Scientist: The target is a Peptidase M15A C-terminal domain-containing protein, or possibly one domain of it. Its sequence is: MAMLTKHFNRSEFACKCGCGFDTVDYLLLLVLEDLRDVFGAIIINSGYRCKLYNRAIGGGMFSQHKKGRAADVVVNVTPAQAIQDYLKEKYPDRFGIGCYDGFTHIDVRNRKARW

The binder is a 126-residue nanobody, starting as: QVQLVETGGGLVQPGGSLRLSCTASGFTFEDSKMNWVRQAPGKGLEWLSGITKKLNYKYYADSVKGRFTISRDNAKNTLYLQMNSLQPDDTAVYFCAKPADDEDTRRLVYEDYAYWGQGTQVTVSS

Computed backbone of the complex, before any changes:
Amino acid sequence: MAMLTKHFNRSEFACKCGCGFDTVDYLLLLVLEDLRDVFGAIIINSGYRCKLYNRAIGGGMFSQHKKGRAADVVVNVTPAQAIQDYLKEKYPDRFGIGCYDGFTHIDVRNRKARW
Amino acid sequence: QVQLVETGGGLVQPGGSLRLSCTASGFTFEDSKMNWVRQAPGKGLEWLSGITKKLNYKYYADSVKGRFTISRDNAKNTLYLQMNSLQPDDTAVYFCAKPADDEDTRRLVYEDYAYWGQGTQVTVSS
């Protein structure tokens, strides 16, 4: 088990297609460790997505998942909205932060995006 | 054995206030995040509020923001929910909840391991 940081290993970010690519940006890991320290354990529902897999699941052409700079996360007994609200408060002018039914999207893009 | 016991429910008129308490045992209370949830008659569980161990960061569902305040007293192993401006649609059984969070191990978090008390009934009626 190769840990990238205190609470996250590389396999958690691997593309779900099984291609073997698992790129993850270090800044994203720092954001996720902050989130982990505040809210407890995090499930990474989606990390890196290769080009083919991203298209197959209907992901956007410019998805930050394709660059290993995004994660879709779930925290036990914590709604996706609460996670988004925390991230928006902590990073008010940075990053892409989206709220979906059942998970929160966070990416470390160079500009603010919310949805 | 993790135990959570809610108290402080009751009958209150619209616009009234109640303070709920949750007494915790069987774990290190100050090291755990805590939540309040409720279940109205015939409805599923609704998450209301949470408080973290670190920074005591407090967060709320939109439906209760501004009316409800979560707090904790780590010396008394007690979680609180101050409920103001209560309305009939706040009628529910209220539960405190604790996630089953194993520090520094992540593989156990793919299931809902939340612990819940027996709940306390809050009824808001004219």

What is the site like?

Colleague: It spans two helical stretches of the target, around Phe39 and Tyr86, and nearby loops, mixing hydrophobic and charged side chains. Every structure and outcome here is a computed prediction, not a laboratory measurement. Numbering runs sequentially along each chain, without an antibody scheme.

Scientist: Explain what D101F, in the binder's CDR3 loop, does to binding.

Colleague: It is predicted to impair binding. An acid becomes an aromatic ring, but neither version has a reliable placement on the target, so contacts can't explain why. The starting design remains the parent sequence, the best so far, on which the next round builds.

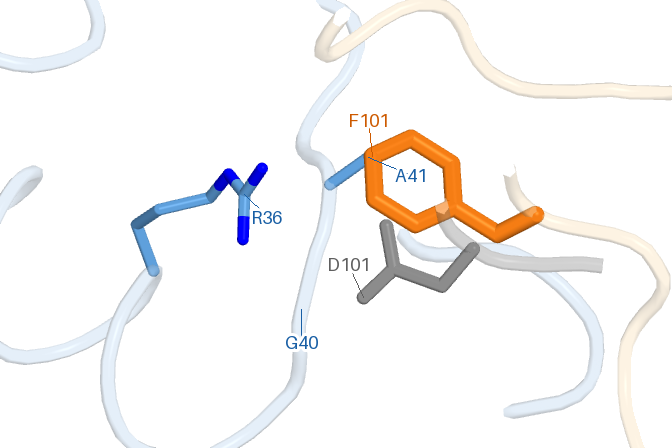
D101F is shown near target Arg36, Gly40 and Ala41, with the old side chain gray, the new one orange and target residues blue. Each close-up shows one of several predicted models, with close polar atoms joined by dashes; some don't hold up in repeat predictions, and the text doesn't count them.

Scientist: Would T52I, in CDR2, count as an affinity-maturing swap?

Colleague: No, it erodes predicted affinity. Isoleucine keeps threonine's branching but lacks its hydroxyl. The binder's placement stays uncertain, and so does the cause.

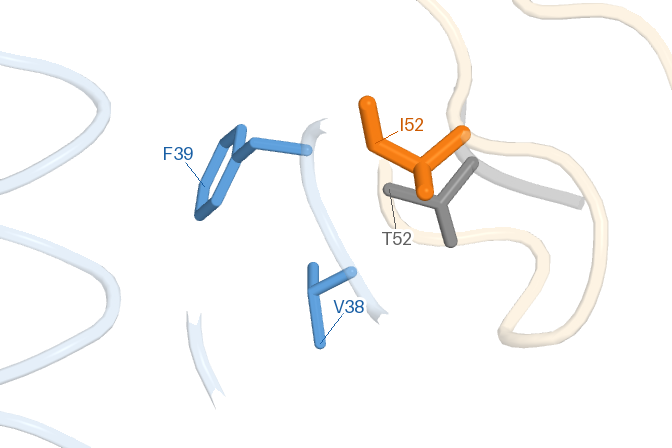
T52I is shown with target Val38 and Phe39.

Scientist: How would you describe the impact of T52L+P99I+E111Y?

Colleague: Negative, the prediction says. These swaps add hydrophobic bulk to CDR2 and CDR3 without settling the binder anywhere. There are no contacts to interpret, and the parent sequence stands.

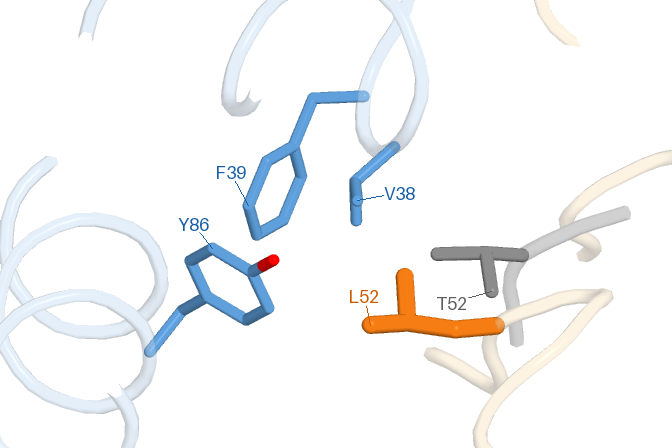
T52L is shown with target Val38, Phe39 and Tyr86.

Scientist: What's K53R+E103K+D112G likely to do to binding?

Colleague: Likely enhance it, and the modelled binder now has a definite position. In CDR3, Gly112 hydrogen-bonds through its backbone to target Asn76, while Lys103 has no consistent partner. In CDR2, Arg53 sits near target Arg36, a potentially repulsive pairing. Removing two acids may suit a site bearing Asp37, Asp85 and Glu89, but no swap can be credited alone. All three enter the parent sequence.

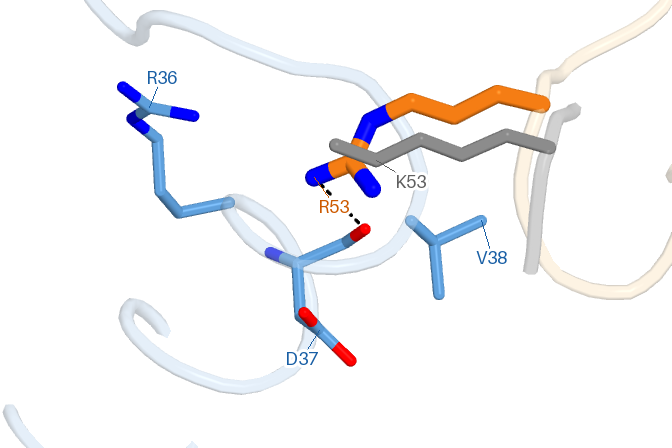
K53R is shown with target Arg36, Asp37 and Val38.

Scientist: Explain what L55G+D102Y+L108V does.

Colleague: It greatly impairs predicted binding. In the parent sequence, CDR2's Leu55 rests against target Val38. In CDR3, Leu108 meets target Ala41, and Asp102 grazes Arg36, Gly40 and Ala41. The variant loses its defined position, perhaps because shrinking both leucines removes hydrophobic contact, though the bulky tyrosine could also interfere.

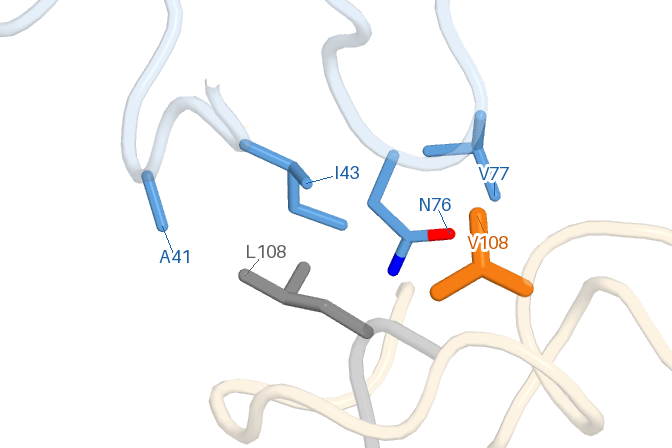
L108V is overlaid on the earlier design's pose, with target Ala41, Ile43, Asn76 and Val77.

Scientist: Would K33M, in CDR1, mature affinity?

Colleague: No, computed affinity falls sharply. The binder's Lys33 hydrogen-bonds to target Thr78 and the backbone of Phe39 and Asn76, while lying against Val77. Methionine has a similar shape but can't donate those bonds, which probably explains why the binder no longer docks convincingly.

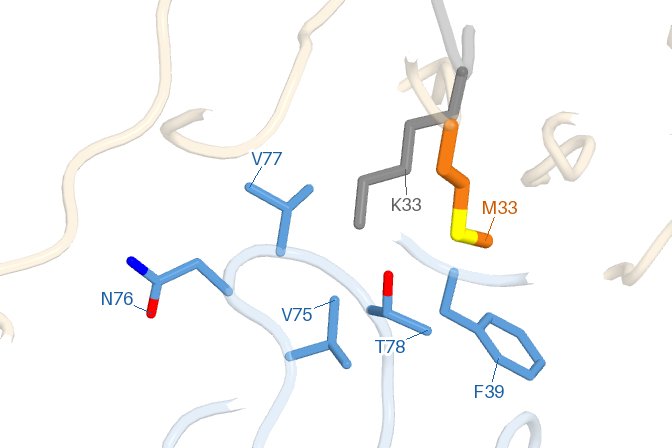
K33M is shown with target Phe39, Asn76, Val77 and Thr78.

Scientist: How would you describe the impact of Y57N+R107G?

Colleague: Strongly negative, as modelled, with no dependable placement. CDR2's Tyr57 lies against target Phe39, Tyr86 and Glu89, hydrogen-bonding to Glu89 and the Tyr86 backbone. CDR3's Arg107 has no lasting contact. Losing the ring is a plausible cause, but glycine could also loosen CDR3.

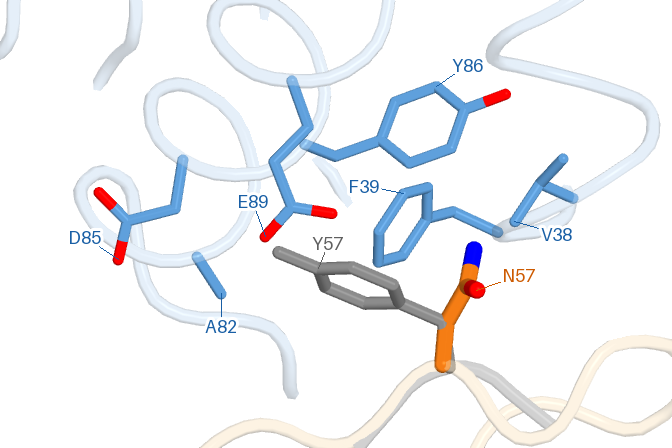
Y57N is overlaid on the earlier design's pose, with target Phe39, Tyr86 and Glu89.

Scientist: What's R53E+K54S+Y57R, all in CDR2, likely to do?

Colleague: Diminish predicted binding severely. Glu53 might in principle complement target Arg36. However, Ser54 can't replace Lys54's salt bridge to target Asp37, and Arg57 puts a charge where a ring met other rings. Those costs may dominate, since the variant finds no clear position.

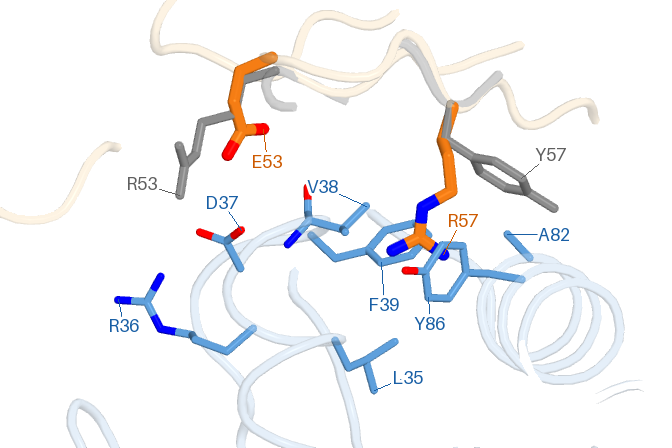
Y57R and R53E are overlaid on the earlier design's pose, with target Arg36, Asp37, Phe39 and Tyr86.

Scientist: Explain what L55Y+Y59T+G112M does.

Colleague: It is expected to impair binding heavily, and the placement becomes uncertain. The round alters Leu55 at target Val38, Gly112 at target Asn76, and CDR2's Tyr59, which covers target Phe39, Thr78, Pro79 and Ala82 and hydrogen-bonds to Thr78. Threonine is probably too small for that patch, and the other swaps may add crowding.

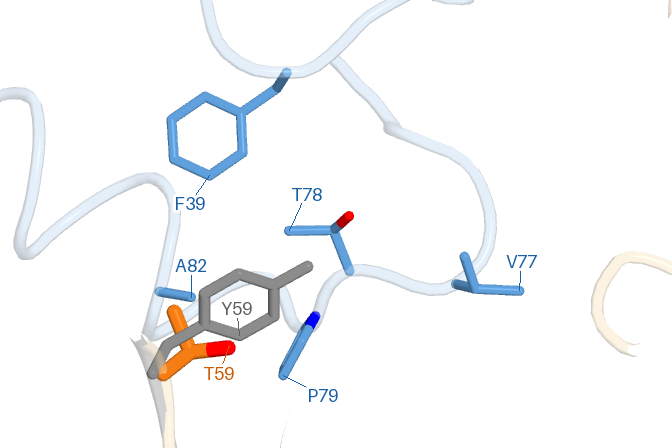
Y59T is overlaid on the earlier design's pose, with target Phe39, Thr78, Pro79 and Ala82.

Scientist: Would Y57L+L108I be considered affinity-maturing?

Colleague: No, predicted affinity drops steeply, and no reliable docking remains. Leu57 is hydrophobic but lacks the flat ring that met target Phe39 and Tyr86, while Ile108 shifts a branch beside target Ala41. Shape seems to matter at one or both positions. The parent sequence is still the one from round four.

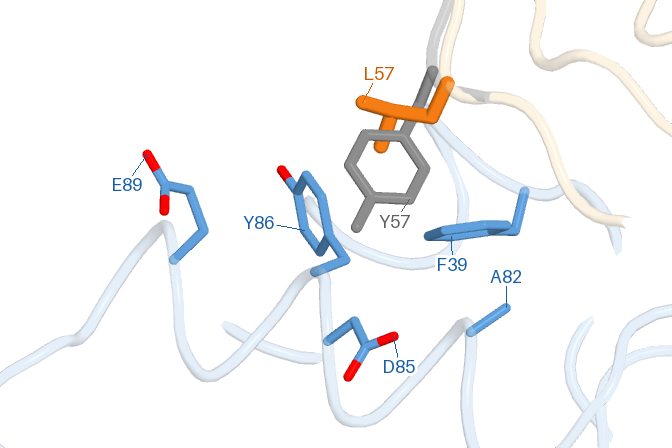
Y57L is shown with target Phe39, Tyr86 and Glu89.

Scientist: How would you describe the impact of Y57F+Y113F?

Colleague: Positive, according to the prediction. Phe57 gives up tyrosine's hydrogen bonds and its contact with target Glu89, but keeps Phe39 and Tyr86 and adds Asp85. In CDR3, Phe113 leans on target Val77 as tyrosine did. The hydroxyls appear dispensable, though either swap could supply the gain. Both are carried forward.

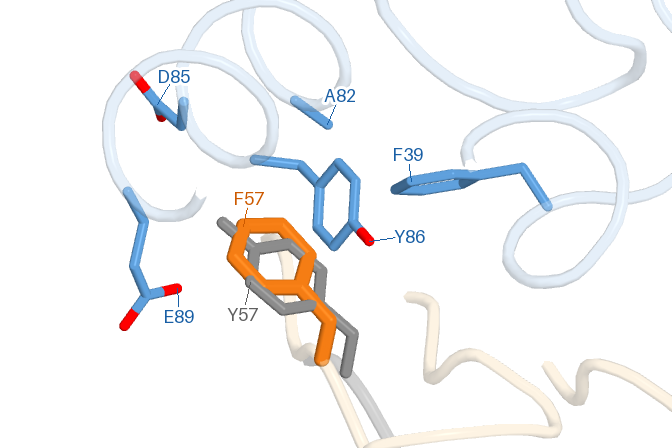
Y57F is shown with target Phe39, Asp85, Tyr86 and Glu89.

Scientist: What's K33N likely to do?

Colleague: Likely enhance binding, as modelled. In CDR1, Lys33 bonded to target Thr78 and the backbone of Phe39 and Asn76. The shorter Asn33 bonds to the backbone of Val38 and Phe39. Set beside methionine's result, this suggests the position needs a hydrogen-bond donor more than a charge. Asn33 joins the parent sequence.

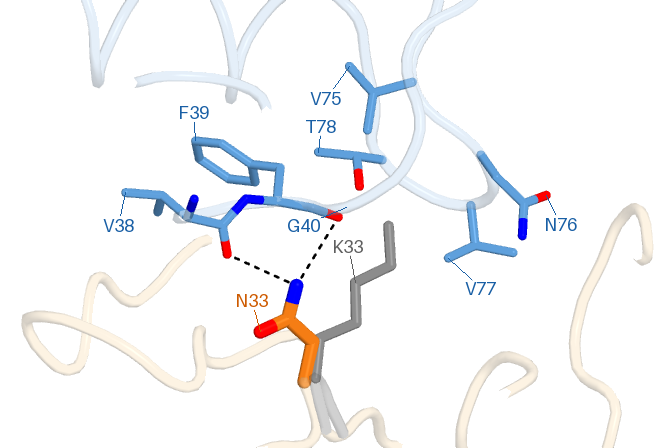
K33N is shown with target Val38, Phe39, Asn76 and Thr78.

Scientist: Explain what D101F+T105V, both in CDR3, does.

Colleague: It greatly impairs computed binding. Position 101 has no persistent contact before or after, and position 105 shifts from brushing target His7 and Arg36 to brushing Ala41. The binder's Arg53 even leaves target Arg36 and gains a salt bridge with Asp37, so the contacts don't explain the drop.

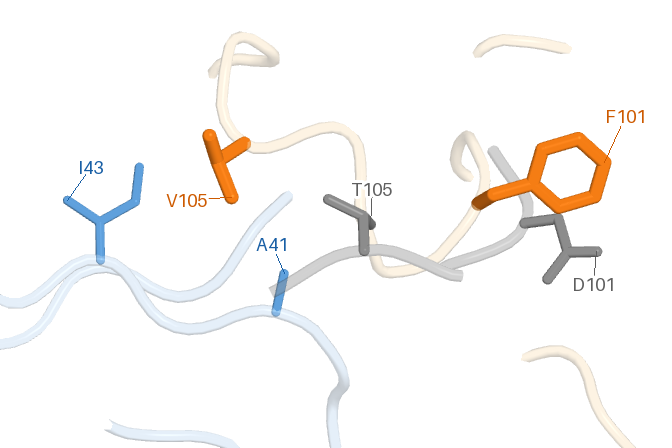
T105V and D101F are shown with target Ala41 and Ile43, the old binder overlaid on the new pose.

Scientist: Would D101F alone mature affinity in this parent sequence?

Colleague: No, it is enough by itself to erode predicted affinity badly. Phe101 only skims target Ala41. Arg53 again pairs with target Asp37, but the binder loses Asp102's salt bridge to Arg36 and Asn33's bond to the Val38 backbone. Asp101 may support the loop's shape without gripping the target itself.

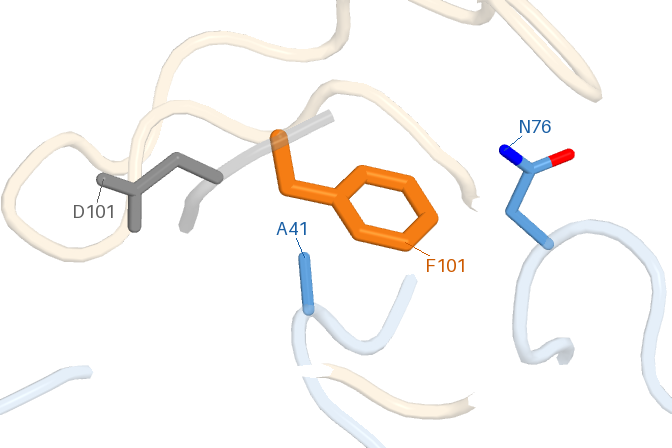
D101F is shown with target Ala41 and Asn76.

Scientist: How would you describe the impact of R107S?

Colleague: Negative, in the prediction. Neither residue at this CDR3 position holds on to the target, yet the binder's Asn33 loses its bond to the backbone of target Val38. The effect is presumably indirect.

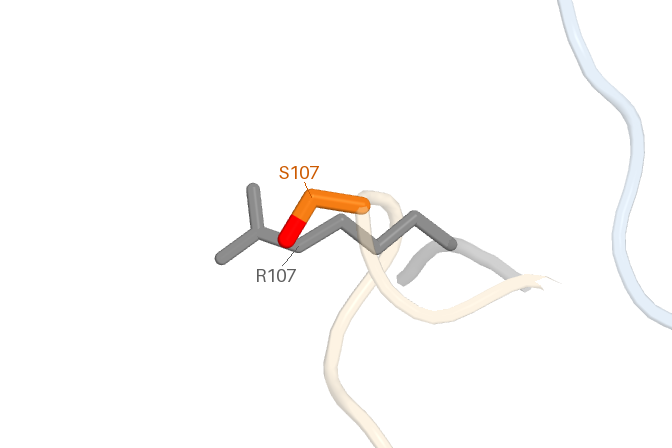
R107S is shown with the old binder overlaid on the new pose and no target residue near enough to draw.

Scientist: What's T105V likely to do on its own?

Colleague: Diminish modelled binding, though less than when paired with D101F. Replacing the hydroxyl with a methyl removes light contacts with target His7 and Arg36, and Asn33's bond to target Val38 goes too. A polar side chain may suit this edge better.

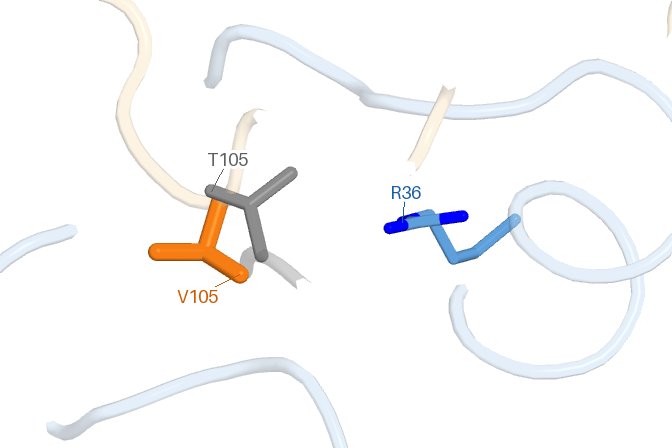
T105V is shown with target Arg36.

Scientist: Explain what D104K, in CDR3, does.

Colleague: It is predicted to impair binding. Asp104 had no regular partner, and Lys104 gains a salt bridge to target Glu12, but Asn33 again loses its bond to target Val38. A peripheral charge pair may not repay a disturbance at the centre. The parent sequence stays.

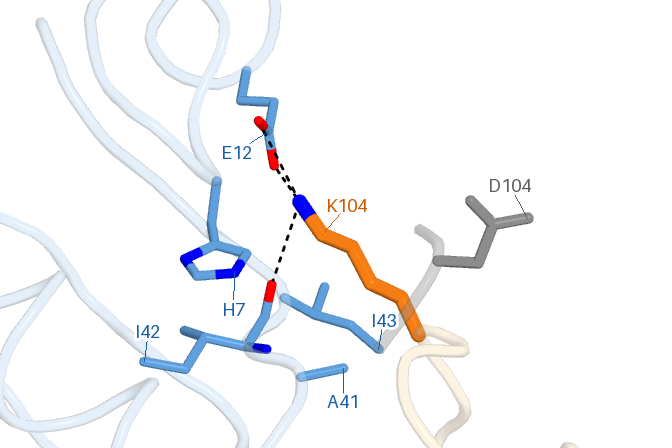
D104K is shown with target His7, Glu12 and Ala41.

Scientist: Which design comes out best overall?

Colleague: The one from round twelve, carrying K33N+K53R+Y57F+E103K+D112G+Y113F. It is predicted to bind far better than the start, with moderate confidence in its interface. Its sequence is: QVQLVETGGGLVQPGGSLRLSCTASGFTFEDSNMNWVRQAPGKGLEWLSGITRKLNFKYYADSVKGRFTISRDNAKNTLYLQMNSLQPDDTAVYFCAKPADDKDTRRLVYEGFAYWGQGTQVTVSS

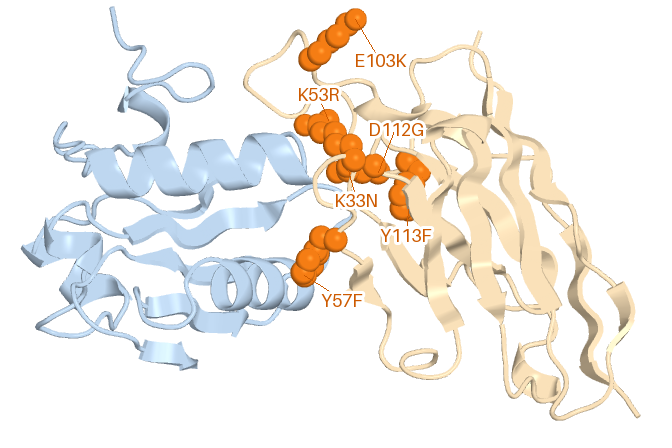
The final complex shows the target in pale blue and the binder in pale orange, with side chains that differ from the start as orange spheres.

Scientist: So what does this target want from a binder?

Colleague: The predictions favor aromatic rings around target Phe39, with the binder's Phe57 extending to Tyr86 and its Tyr59 to Thr78, Pro79 and Ala82. Further hydrophobic contacts surround them: Leu55 on target Tyr86, framework Trp47 on Pro79, and Phe113 on Val77. They also favor a compact hydrogen-bond donor at binder position 33, facing the backbone of target Val38 and Phe39, two residues that Thr52 also touches.

On the charged side, the binder's acidic Asp102 pairs with target Arg36, Arg53 bonds to the backbone of Arg36 and Asp37, and Lys54 lies against Asp37. Leu108 and the Gly112 backbone meet target Asn76. Many of these positions change only in combination, or not at all, so their individual needs are less certain.

The predictions disfavor methionine at 33, combinations that remove the ring at 57 or 59, and phenylalanine at 101. They also favor keeping the polar CDR3 residues Asp104, Thr105 and Arg107, because a residue with little target contact is not necessarily free to change.